Target, a cupin domain-containing protein from Sporomusa: MSKCVKLDSLNWEQVRSGVCRKVVHGEGGTISLNKLAAGHEPKPHQHAHEQIAIILKGRTKFTVGNTVYELQENDIVVIPPNVVHFAEVIGDEDCYNLDVFVPRRGDYVETALGSEK

Starting binder, a nanobody (VHH): DVQLVESGGGLVHPGGSLRLSCAASGRTSSIYTMGWFRQAPGKDREFVAAIIVITDSTYYADSVQGRFTISRDNDKNSVYLQMNSLKPEDTAVYYCAADEPTDGPNGRDDYKYWGRGTQVTVSS

Predicted structure:
């Protein structure tokens, strides 16, 4: 069954101070759009899902294991399963990144529409 | 399996300086963040500063920005807090803390390992 989701119609859900997200599930994977405020304290984490992250706006210092990447708009990093990673915003501008998780991240709750009354 | 021992607290006049030290021992290879928190009498414990082990990036509470500096010594698994321009409001027990990566998307908001604390008193 096909599905169409417009990210602008979803509510931002706060994950922690300075970090918000919007989540969309497919059958085989999950998409998360993240908004990272400049100066947010990173929380290193890991999970069994492979993660593919693309920077949509802003600049980040993206750490995967012991490797640090400096990423800007349109840069992609592939994060293997069970590798510790975290992102830090470079400069004073907020960063937006889109994560794709494979397989589907069932522990994430799909984000509700924000325009419904 | 990670022990944190603070030192360097004491009594100081307003405008003075102190340097706190924290030595980590045990299974320190899993530590990705080290930092300082403080608790004044009758108040909740509050974040002061953190340093990210791999990147050496630093983060500060607004109330200490520009006055306090966190740094780390890789060879000794030690973290330091240089406190300048101290104010009576900085009086508190200062705790060293260290954290491990979380499993999954809803990780812990608090640090996993804590020291016993060291008293800092700023009084005229």
């Amino acid at each position: 069954m096909s599905k169409c989701v417009k990210l602008d119609s979803l509510n931002w859900e706060q994950v922690r101070s300075g970090v918000c997200r919007k989540v969309v599930h497919g059958e085989g994977g999950t998409i998360s759009l993240n908004k990272l405020a400049a100066g947010h304290e990173p929380k290193p984490h890991q999970h069994a899902h492979e993660q593919i992250a693309i920077i949509l706006k802003g600049r980040t210092k993206f750490t995967v294991g012991n490797t640090v990447y400096e990423l800007q708009e349109n840069d992609i990093v592939v994060i293997p399963p069970n590798v510790v990673h975290f992102a830090e915003v470079i400069g004073d501008e907020d960063c937006y990144n889109l994560d794709v998780f494979v397989p589907r991240r069932g522990d994430y709750v799909e984000t509700a529409l924000g325009s419904e009354k | 399996d990670v022990q944190l021992v603070e030192s360097g607290g004491g009594l100081v006049h307003p405008g003075g300086s102190l340097r706190l030290s924290c030595a980590a021992s045990g299974r320190t290879s899993s530590i990705y963040t080290m930092g300082w928190f403080r608790q004044a009498p009758g108040k909740d414990r509050e974040f002061v500063a953190a340093i990210i082990v791999i990147t050496d990036s630093t983060y500060y509470a607004d109330s200490v920005q520009g006055r306090f500096t966190i740094s780390r010594d890789n060879d000794k698994n030690s973290v330091y807090l240089q406190m300048n321009s101290l104010k009576p409001e900085d009086t508190a027990v200062y705790y060293c803390a260290a954290d491990e990566p979380t499993d999954g998307p809803n990780g812990r908001d608090d640090y996993k390992y804590w020291g016993r604390g060291t008293q800092v008193t700023v009084s005229s």

The site centres on the target loop from Gly39 to Gln46, with target Lys61, Thr63, Val84, Phe86 and Glu88 alongside. The binder's CDR2 covers target Pro42 and Phe86 and hydrogen-bonds to Glu88, CDR1 rests on target Pro44 and Val84, and CDR3 follows the loop's backbone toward target Arg105 and Tyr108. Numbering is sequential along each chain, not an antibody scheme, and all substitutions are in the binder. Every structure and binding outcome described here comes from computation rather than experiment.

The first mutant, T33S with I54F, is predicted to strongly destabilize the complex relative to the starting design. Binder Thr33 in CDR1 only grazes target Glu41 and Pro44, while binder Ile54 in CDR2 lies against target Thr63. A phenyl ring may be too bulky for that strand surface, but the mutant has no reliable pose to confirm it.

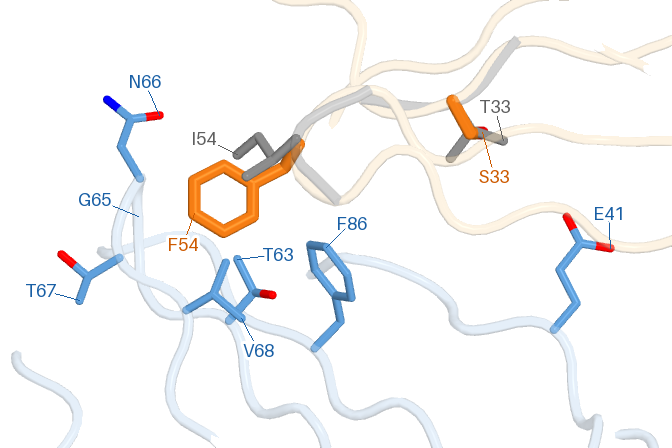
I54F and T33S overlaid on the earlier pose near target Glu41, Thr63 and Phe86, with old side chains gray, new ones orange and target residues blue. Here and below, any dashes link polar atoms that lie close in one sampled model; only those that persist from model to model count as bonds in the text.

Combining I54T, D99T and P101F is also predicted to destabilize the complex greatly. In CDR3, Asp99 forms a salt bridge with target Lys43, which neutral threonine cannot replace, and Pro101 sits on target Pro44 and Val84, where phenylalanine would need more room. Binder Thr54 also offers less nonpolar surface to target Thr63. Any of these could contribute.

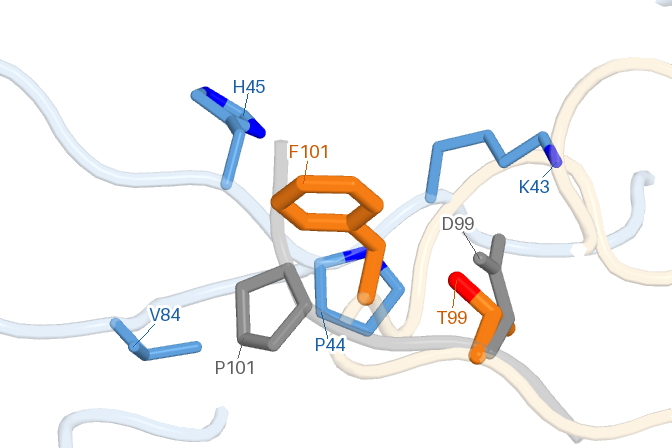
P101F and D99T overlaid on the earlier pose, beside target Lys43, Pro44 and Val84.

A large destabilization is predicted for I52M with P101D. Both positions make nonpolar contacts, binder Ile52 with target Pro42 and Phe86, and binder Pro101 with target Pro44 and Val84. The new contacts are uncertain, but methionine is more flexible than isoleucine, and burying an aspartate without a partner is usually costly.

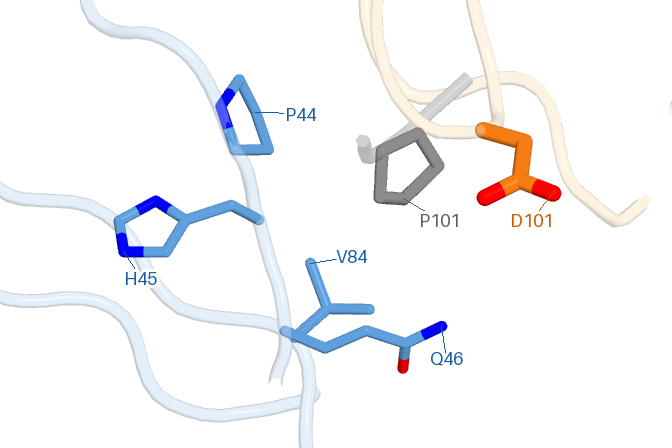
P101D overlaid on the earlier pose, near target Pro44, His45 and Val84.

T33V with T55N is predicted to destabilize the complex severely. Thr55 in CDR2 does two jobs, touching target Lys61 and Phe86 and hydrogen-bonding to target Glu88. Asparagine is polar too, but its shape may not allow both. Valine removes a hydroxyl at binder position 33, an effect that cannot be separated here.

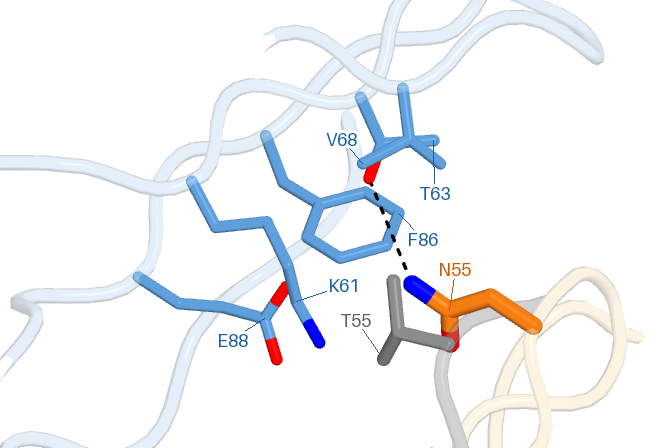
T55N among target Lys61, Phe86 and Glu88.

The mutant carrying Y59F and T102A is predicted to destabilize the complex. Tyr59 in CDR2 lies along target Gly39 to Pro42 and hydrogen-bonds to target Glu88; phenylalanine keeps the ring but lacks the hydroxyl. Binder Thr102 pairs its backbone with that of target Pro44 and Gln46. Alanine could do the same, though it may favor an extended conformation less.

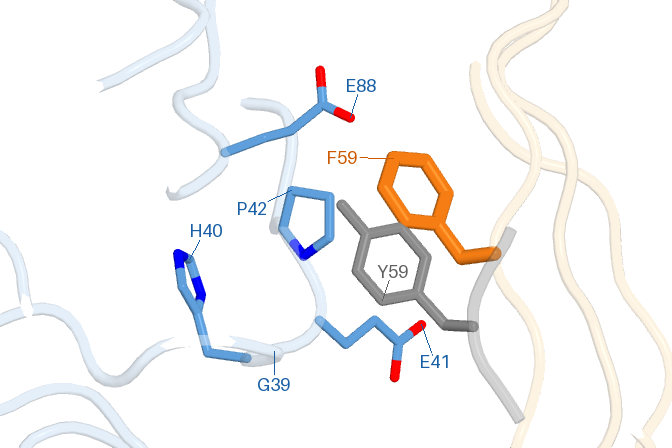
Y59F beside target Gly39 to Pro42 and Glu88.

With Y59F, R108Y and Y111S together, the predicted destabilization is large. Besides losing the Tyr59 hydroxyl, the binder gives up Tyr111, whose hydrogen bond to target Glu41 is probably beyond serine's reach. Binder Arg108 makes a backbone hydrogen bond with target Lys43, so the effect of changing its side chain is less clear.

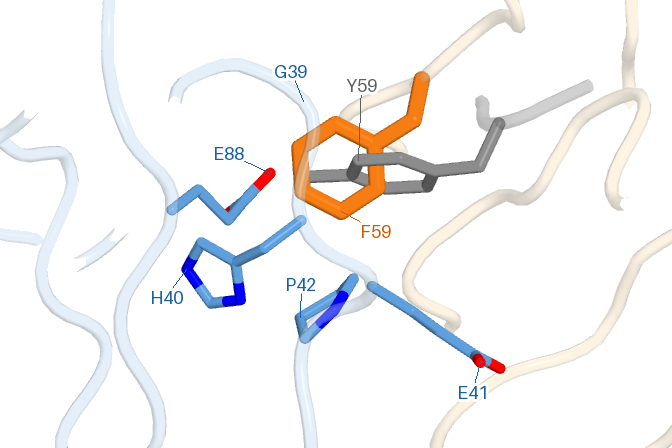
Y59F with target His40, Glu41, Pro42 and Glu88.

Y32Q, Y59R and D103L are predicted to destabilize the complex sharply. Two binder rings give way to flexible polar chains: Tyr32, which covers target Pro44 and Val84, and Tyr59. Arginine might seem suited to target Glu41 and Glu88, but no dependable pose emerges to support that pairing. Binder Asp103 has only a glancing contact with target Gln46 to lose.

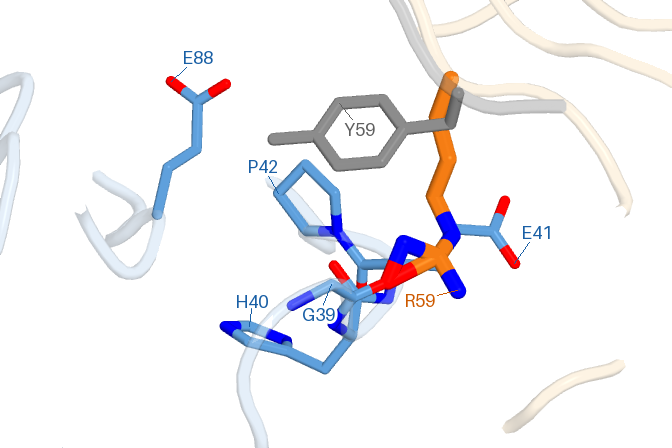
Y59R near target Glu41, Pro42 and Glu88.

Pairing Y32W with S57V is predicted to destabilize the complex heavily. Ser57 in CDR2 hydrogen-bonds to target Lys61 and Glu88, and a valine side chain can satisfy neither. Tryptophan keeps binder position 32 aromatic, but may be too large for the patch at target Pro44 and Val84.

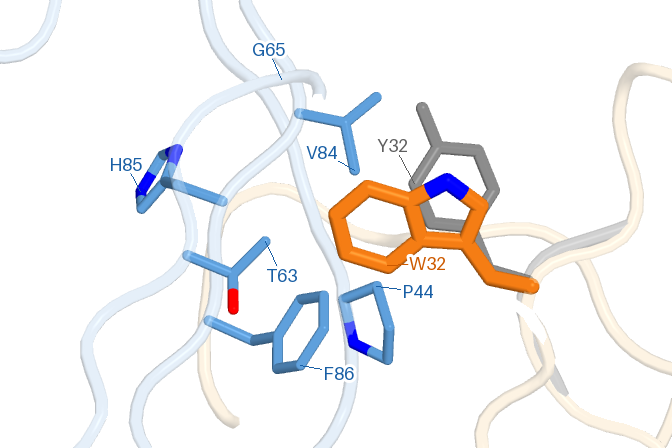
Y32W overlaid on the earlier pose, near target Pro44, Val84 and Phe86.

For S57N with G104R, the prediction is a much less stable complex. Asparagine would place its polar group farther out than binder Ser57 does, perhaps missing target Lys61 and Glu88. Gly104 in CDR3 brushes target His45, Gln46 and Arg105, so arginine there could crowd the loop and bring two positive charges together.

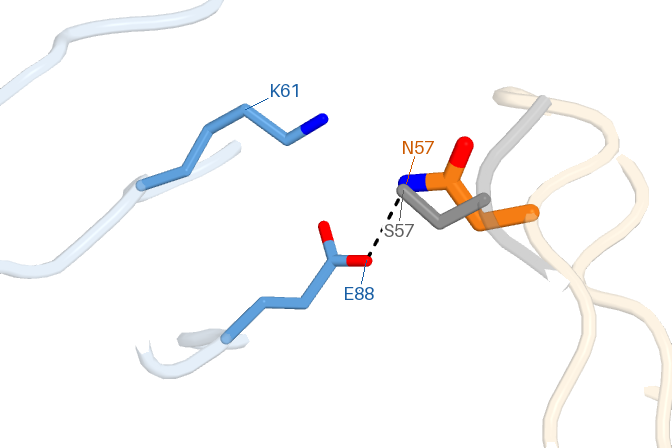
S57N with target Lys61 and Glu88.

A50L, I54V and D103E together are predicted to destabilize the complex. Binder Ala50 lies at the edge of contact with target Glu41, where leucine adds nonpolar bulk, and valine shortens the side chain resting on target Thr63. D103E keeps the charge near target Gln46. These modest contacts do not single out a cause.

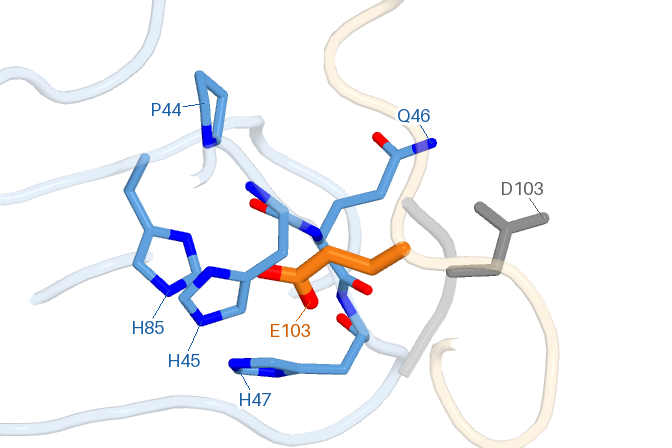
D103E overlaid on the earlier pose, near target His45, Gln46 and His47.

N106G with D109S is predicted to stabilize the complex. In CDR3, Asn106 grazes target Arg21, whereas Gly106 grazes target Val15 and Arg16. Binder Asp109 has a backbone hydrogen bond with target Lys43, while Ser109 holds no persistent contact. These contacts do not explain the gain, though glycine may let the loop settle more comfortably. Both substitutions carry forward into the best design so far.

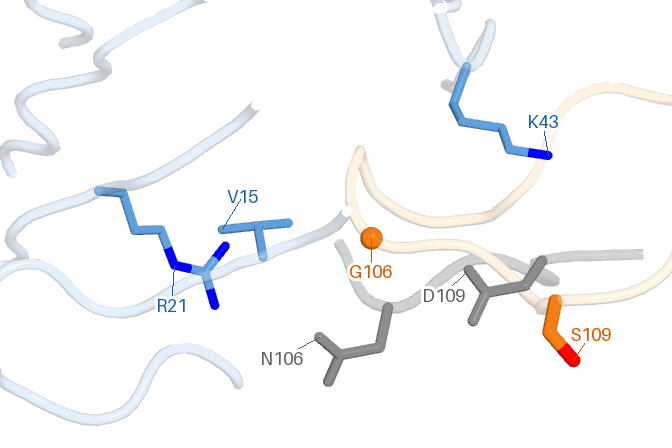
N106G and D109S with target Val15, Arg21 and Lys43.

On that background, Y32F with I52F is predicted to destabilize the complex. Binder Phe32 still covers target Pro44 and Val84, and binder Phe52 adds target Glu41 and Pro44 to the isoleucine's contacts with Pro42 and Phe86. Touching more residues need not mean a better fit: the larger side chain may strain the packing, or the Tyr32 hydroxyl may matter in a way the contacts do not show.

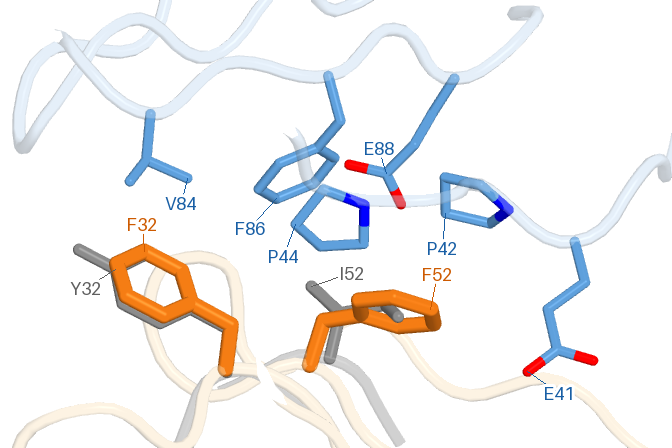
I52F and Y32F with target Pro42, Pro44, Val84 and Phe86.

Strong destabilization is predicted for Y32L, A50L and D103G. Leucine replaces the flat ring over target Pro44 and Val84, and binder position 50 again gains bulk near target Glu41. In the best design so far, Asp103 makes a backbone hydrogen bond with target Arg105, which a more mobile glycine might hold less well.

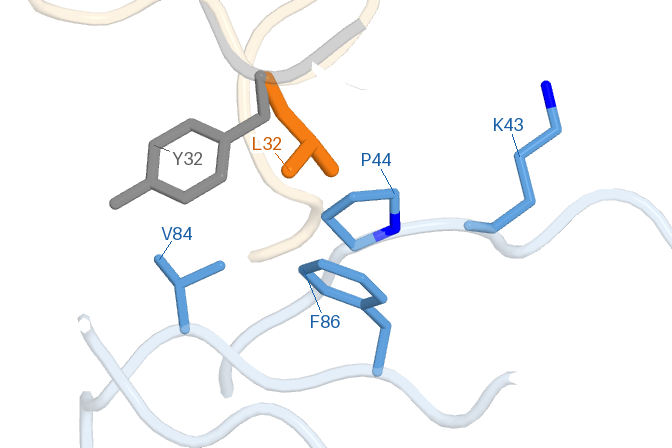
Y32L overlaid on the earlier pose, beside target Pro44, Val84 and Phe86.

The mutant with P101K, P105V and Y111Q is predicted to destabilize the complex greatly. Lysine puts a long, charged chain where binder Pro101 touches target Val84. Binder Pro105 now rests on target His45 and has a backbone hydrogen bond with target Arg16, an arrangement valine could disturb. Glutamine may not reproduce the bond from binder Tyr111 to target Glu41.

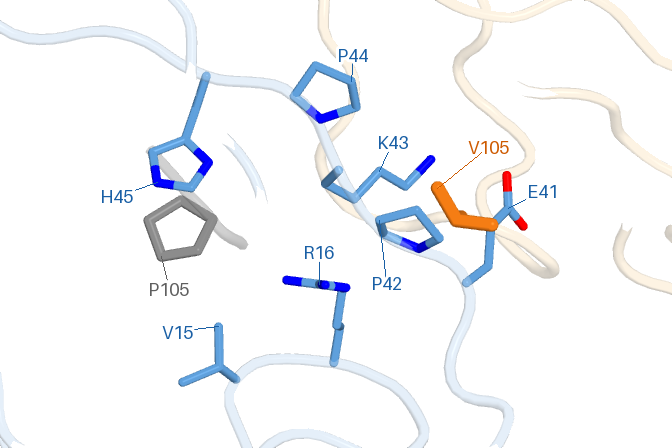
P105V overlaid on the earlier pose, near target Val15, Arg16 and His45.

P101A with P105D is predicted to stabilize the complex. Binder Ala101 fits against target Pro44 as well as Val84, suggesting that a small nonpolar side chain is enough. Binder Asp105 trades the proline's contacts for a salt bridge with target Arg21 and packing against target Tyr108.

Nearby, binder Gly104 gains backbone hydrogen bonds with target Gln46 and Arg105, and binder Gly106 gains one with target Arg16. Removing the prolines may let CDR3 follow the surface more closely while the new charge anchors it. Neither substitution is tested alone, and both join the best design so far.

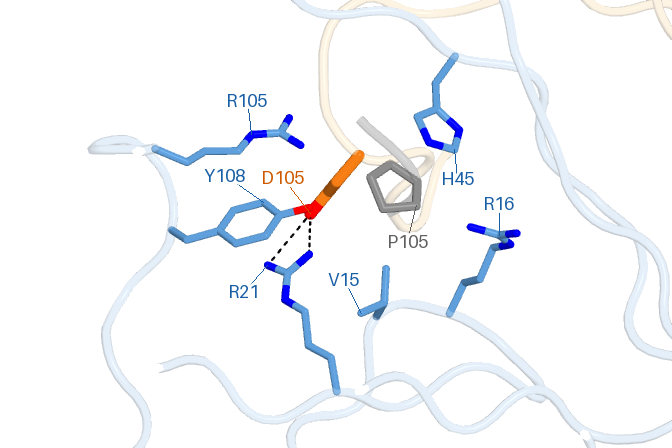
P105D with target Arg16, Arg21, His45 and Tyr108.

Adding Y32D and I52W is predicted to destabilize the complex severely. Aspartate replaces a ring with a charge over nonpolar target Pro44 and Val84. Tryptophan is much larger than the isoleucine seated on target Pro42 and Phe86, so crowding is plausible, although the mutant cannot be placed with confidence.

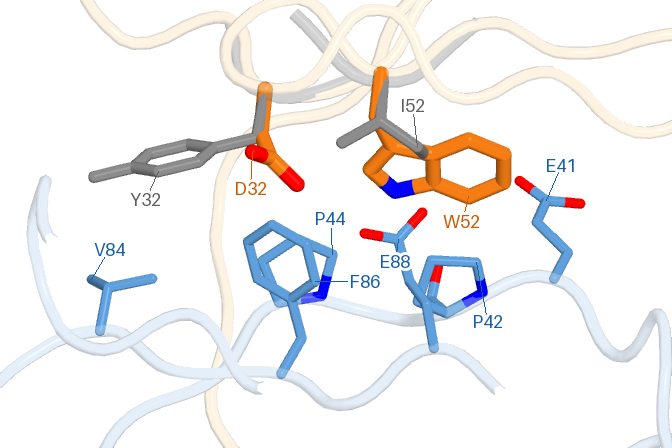
I52W and Y32D overlaid on the earlier pose, near target Pro42, Pro44, Val84 and Phe86.

T55V, S57T and G106S bring a large predicted destabilization. Valine matches the shape of binder Thr55 but lacks the hydroxyl that bonds to target Glu88. Binder Thr57 keeps a hydroxyl but adds a methyl beside target Lys61 and Glu88. Serine may also restrict the backbone where binder Gly106 bonds to target Arg16.

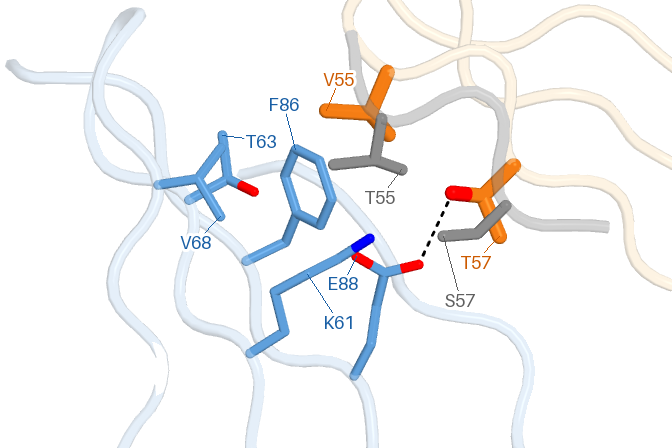
T55V and S57T with target Lys61, Phe86 and Glu88.

Together, D103E, R108W and D110E are predicted to stabilize the complex. Binder Asp103 hydrogen-bonds to target Gln46 at this stage, whereas Glu103 only brushes it. Binder Trp108 stays at the fringe of target Val15 and Arg16, much like the arginine. Binder Glu110 comes into light contact with target Lys43, where Asp110 has no lasting contact, and binder Ser109 gains a hydrogen bond to that lysine. Closer engagement of the lysine may outweigh the lost bond, but no single substitution can take the credit. All three are kept.

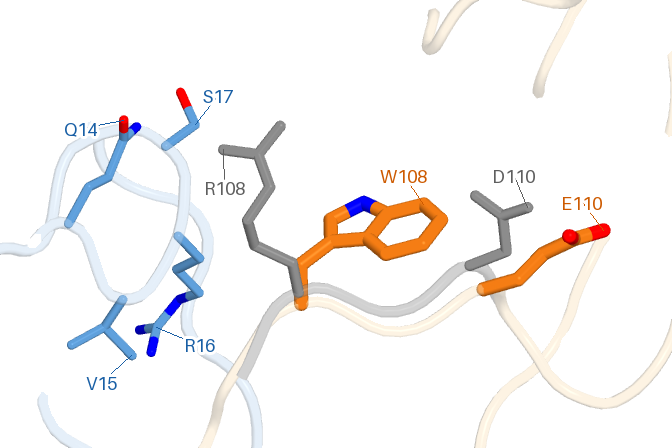
R108W and D110E with target Gln14, Val15, Arg16 and Ser17.

The best design overall carries P101A, D103E, P105D, N106G, R108W, D109S and D110E, all in CDR3. Its interface is modelled with confidence, and its complex is predicted to be far more stable than the starting one.

Final sequence: DVQLVESGGGLVHPGGSLRLSCAASGRTSSIYTMGWFRQAPGKDREFVAAIIVITDSTYYADSVQGRFTISRDNDKNSVYLQMNSLKPEDTAVYYCAADEATEGDGGWSEYKYWGRGTQVTVSS

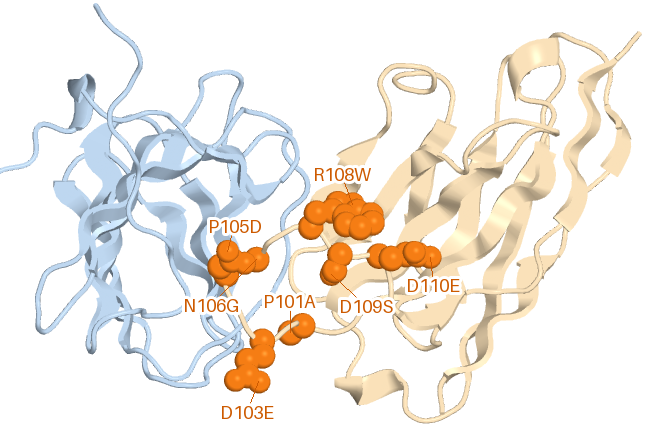
The whole final complex, with the target pale blue, the binder pale orange and side chains that differ from the start as orange spheres.

Against this target, the predictions favor keeping hydroxyls at binder Thr55, Ser57 and Tyr59 around target Glu88. They favor nonpolar cover from binder Tyr32 and a small residue at 101 over target Pro44 and Val84, binder Ile52 over target Pro42 and Phe86, and binder Ile54 over target Thr63. Target Lys43 is served by binder Asp99 and Ser109, and target Glu41 by a hydrogen bond from binder Tyr111 and packing from framework Phe47. The favored CDR3 makes backbone hydrogen bonds through Thr102, Gly104 and Gly106, and presents Asp105 to target Arg21.

The predictions disfavor mutants that remove the hydroxyls around target Glu88, enlarge binder positions 50 or 52, replace binder Tyr32, or put bulk or charge at binder position 101. Because every mutant combines substitutions, these preferences at single positions remain inferences.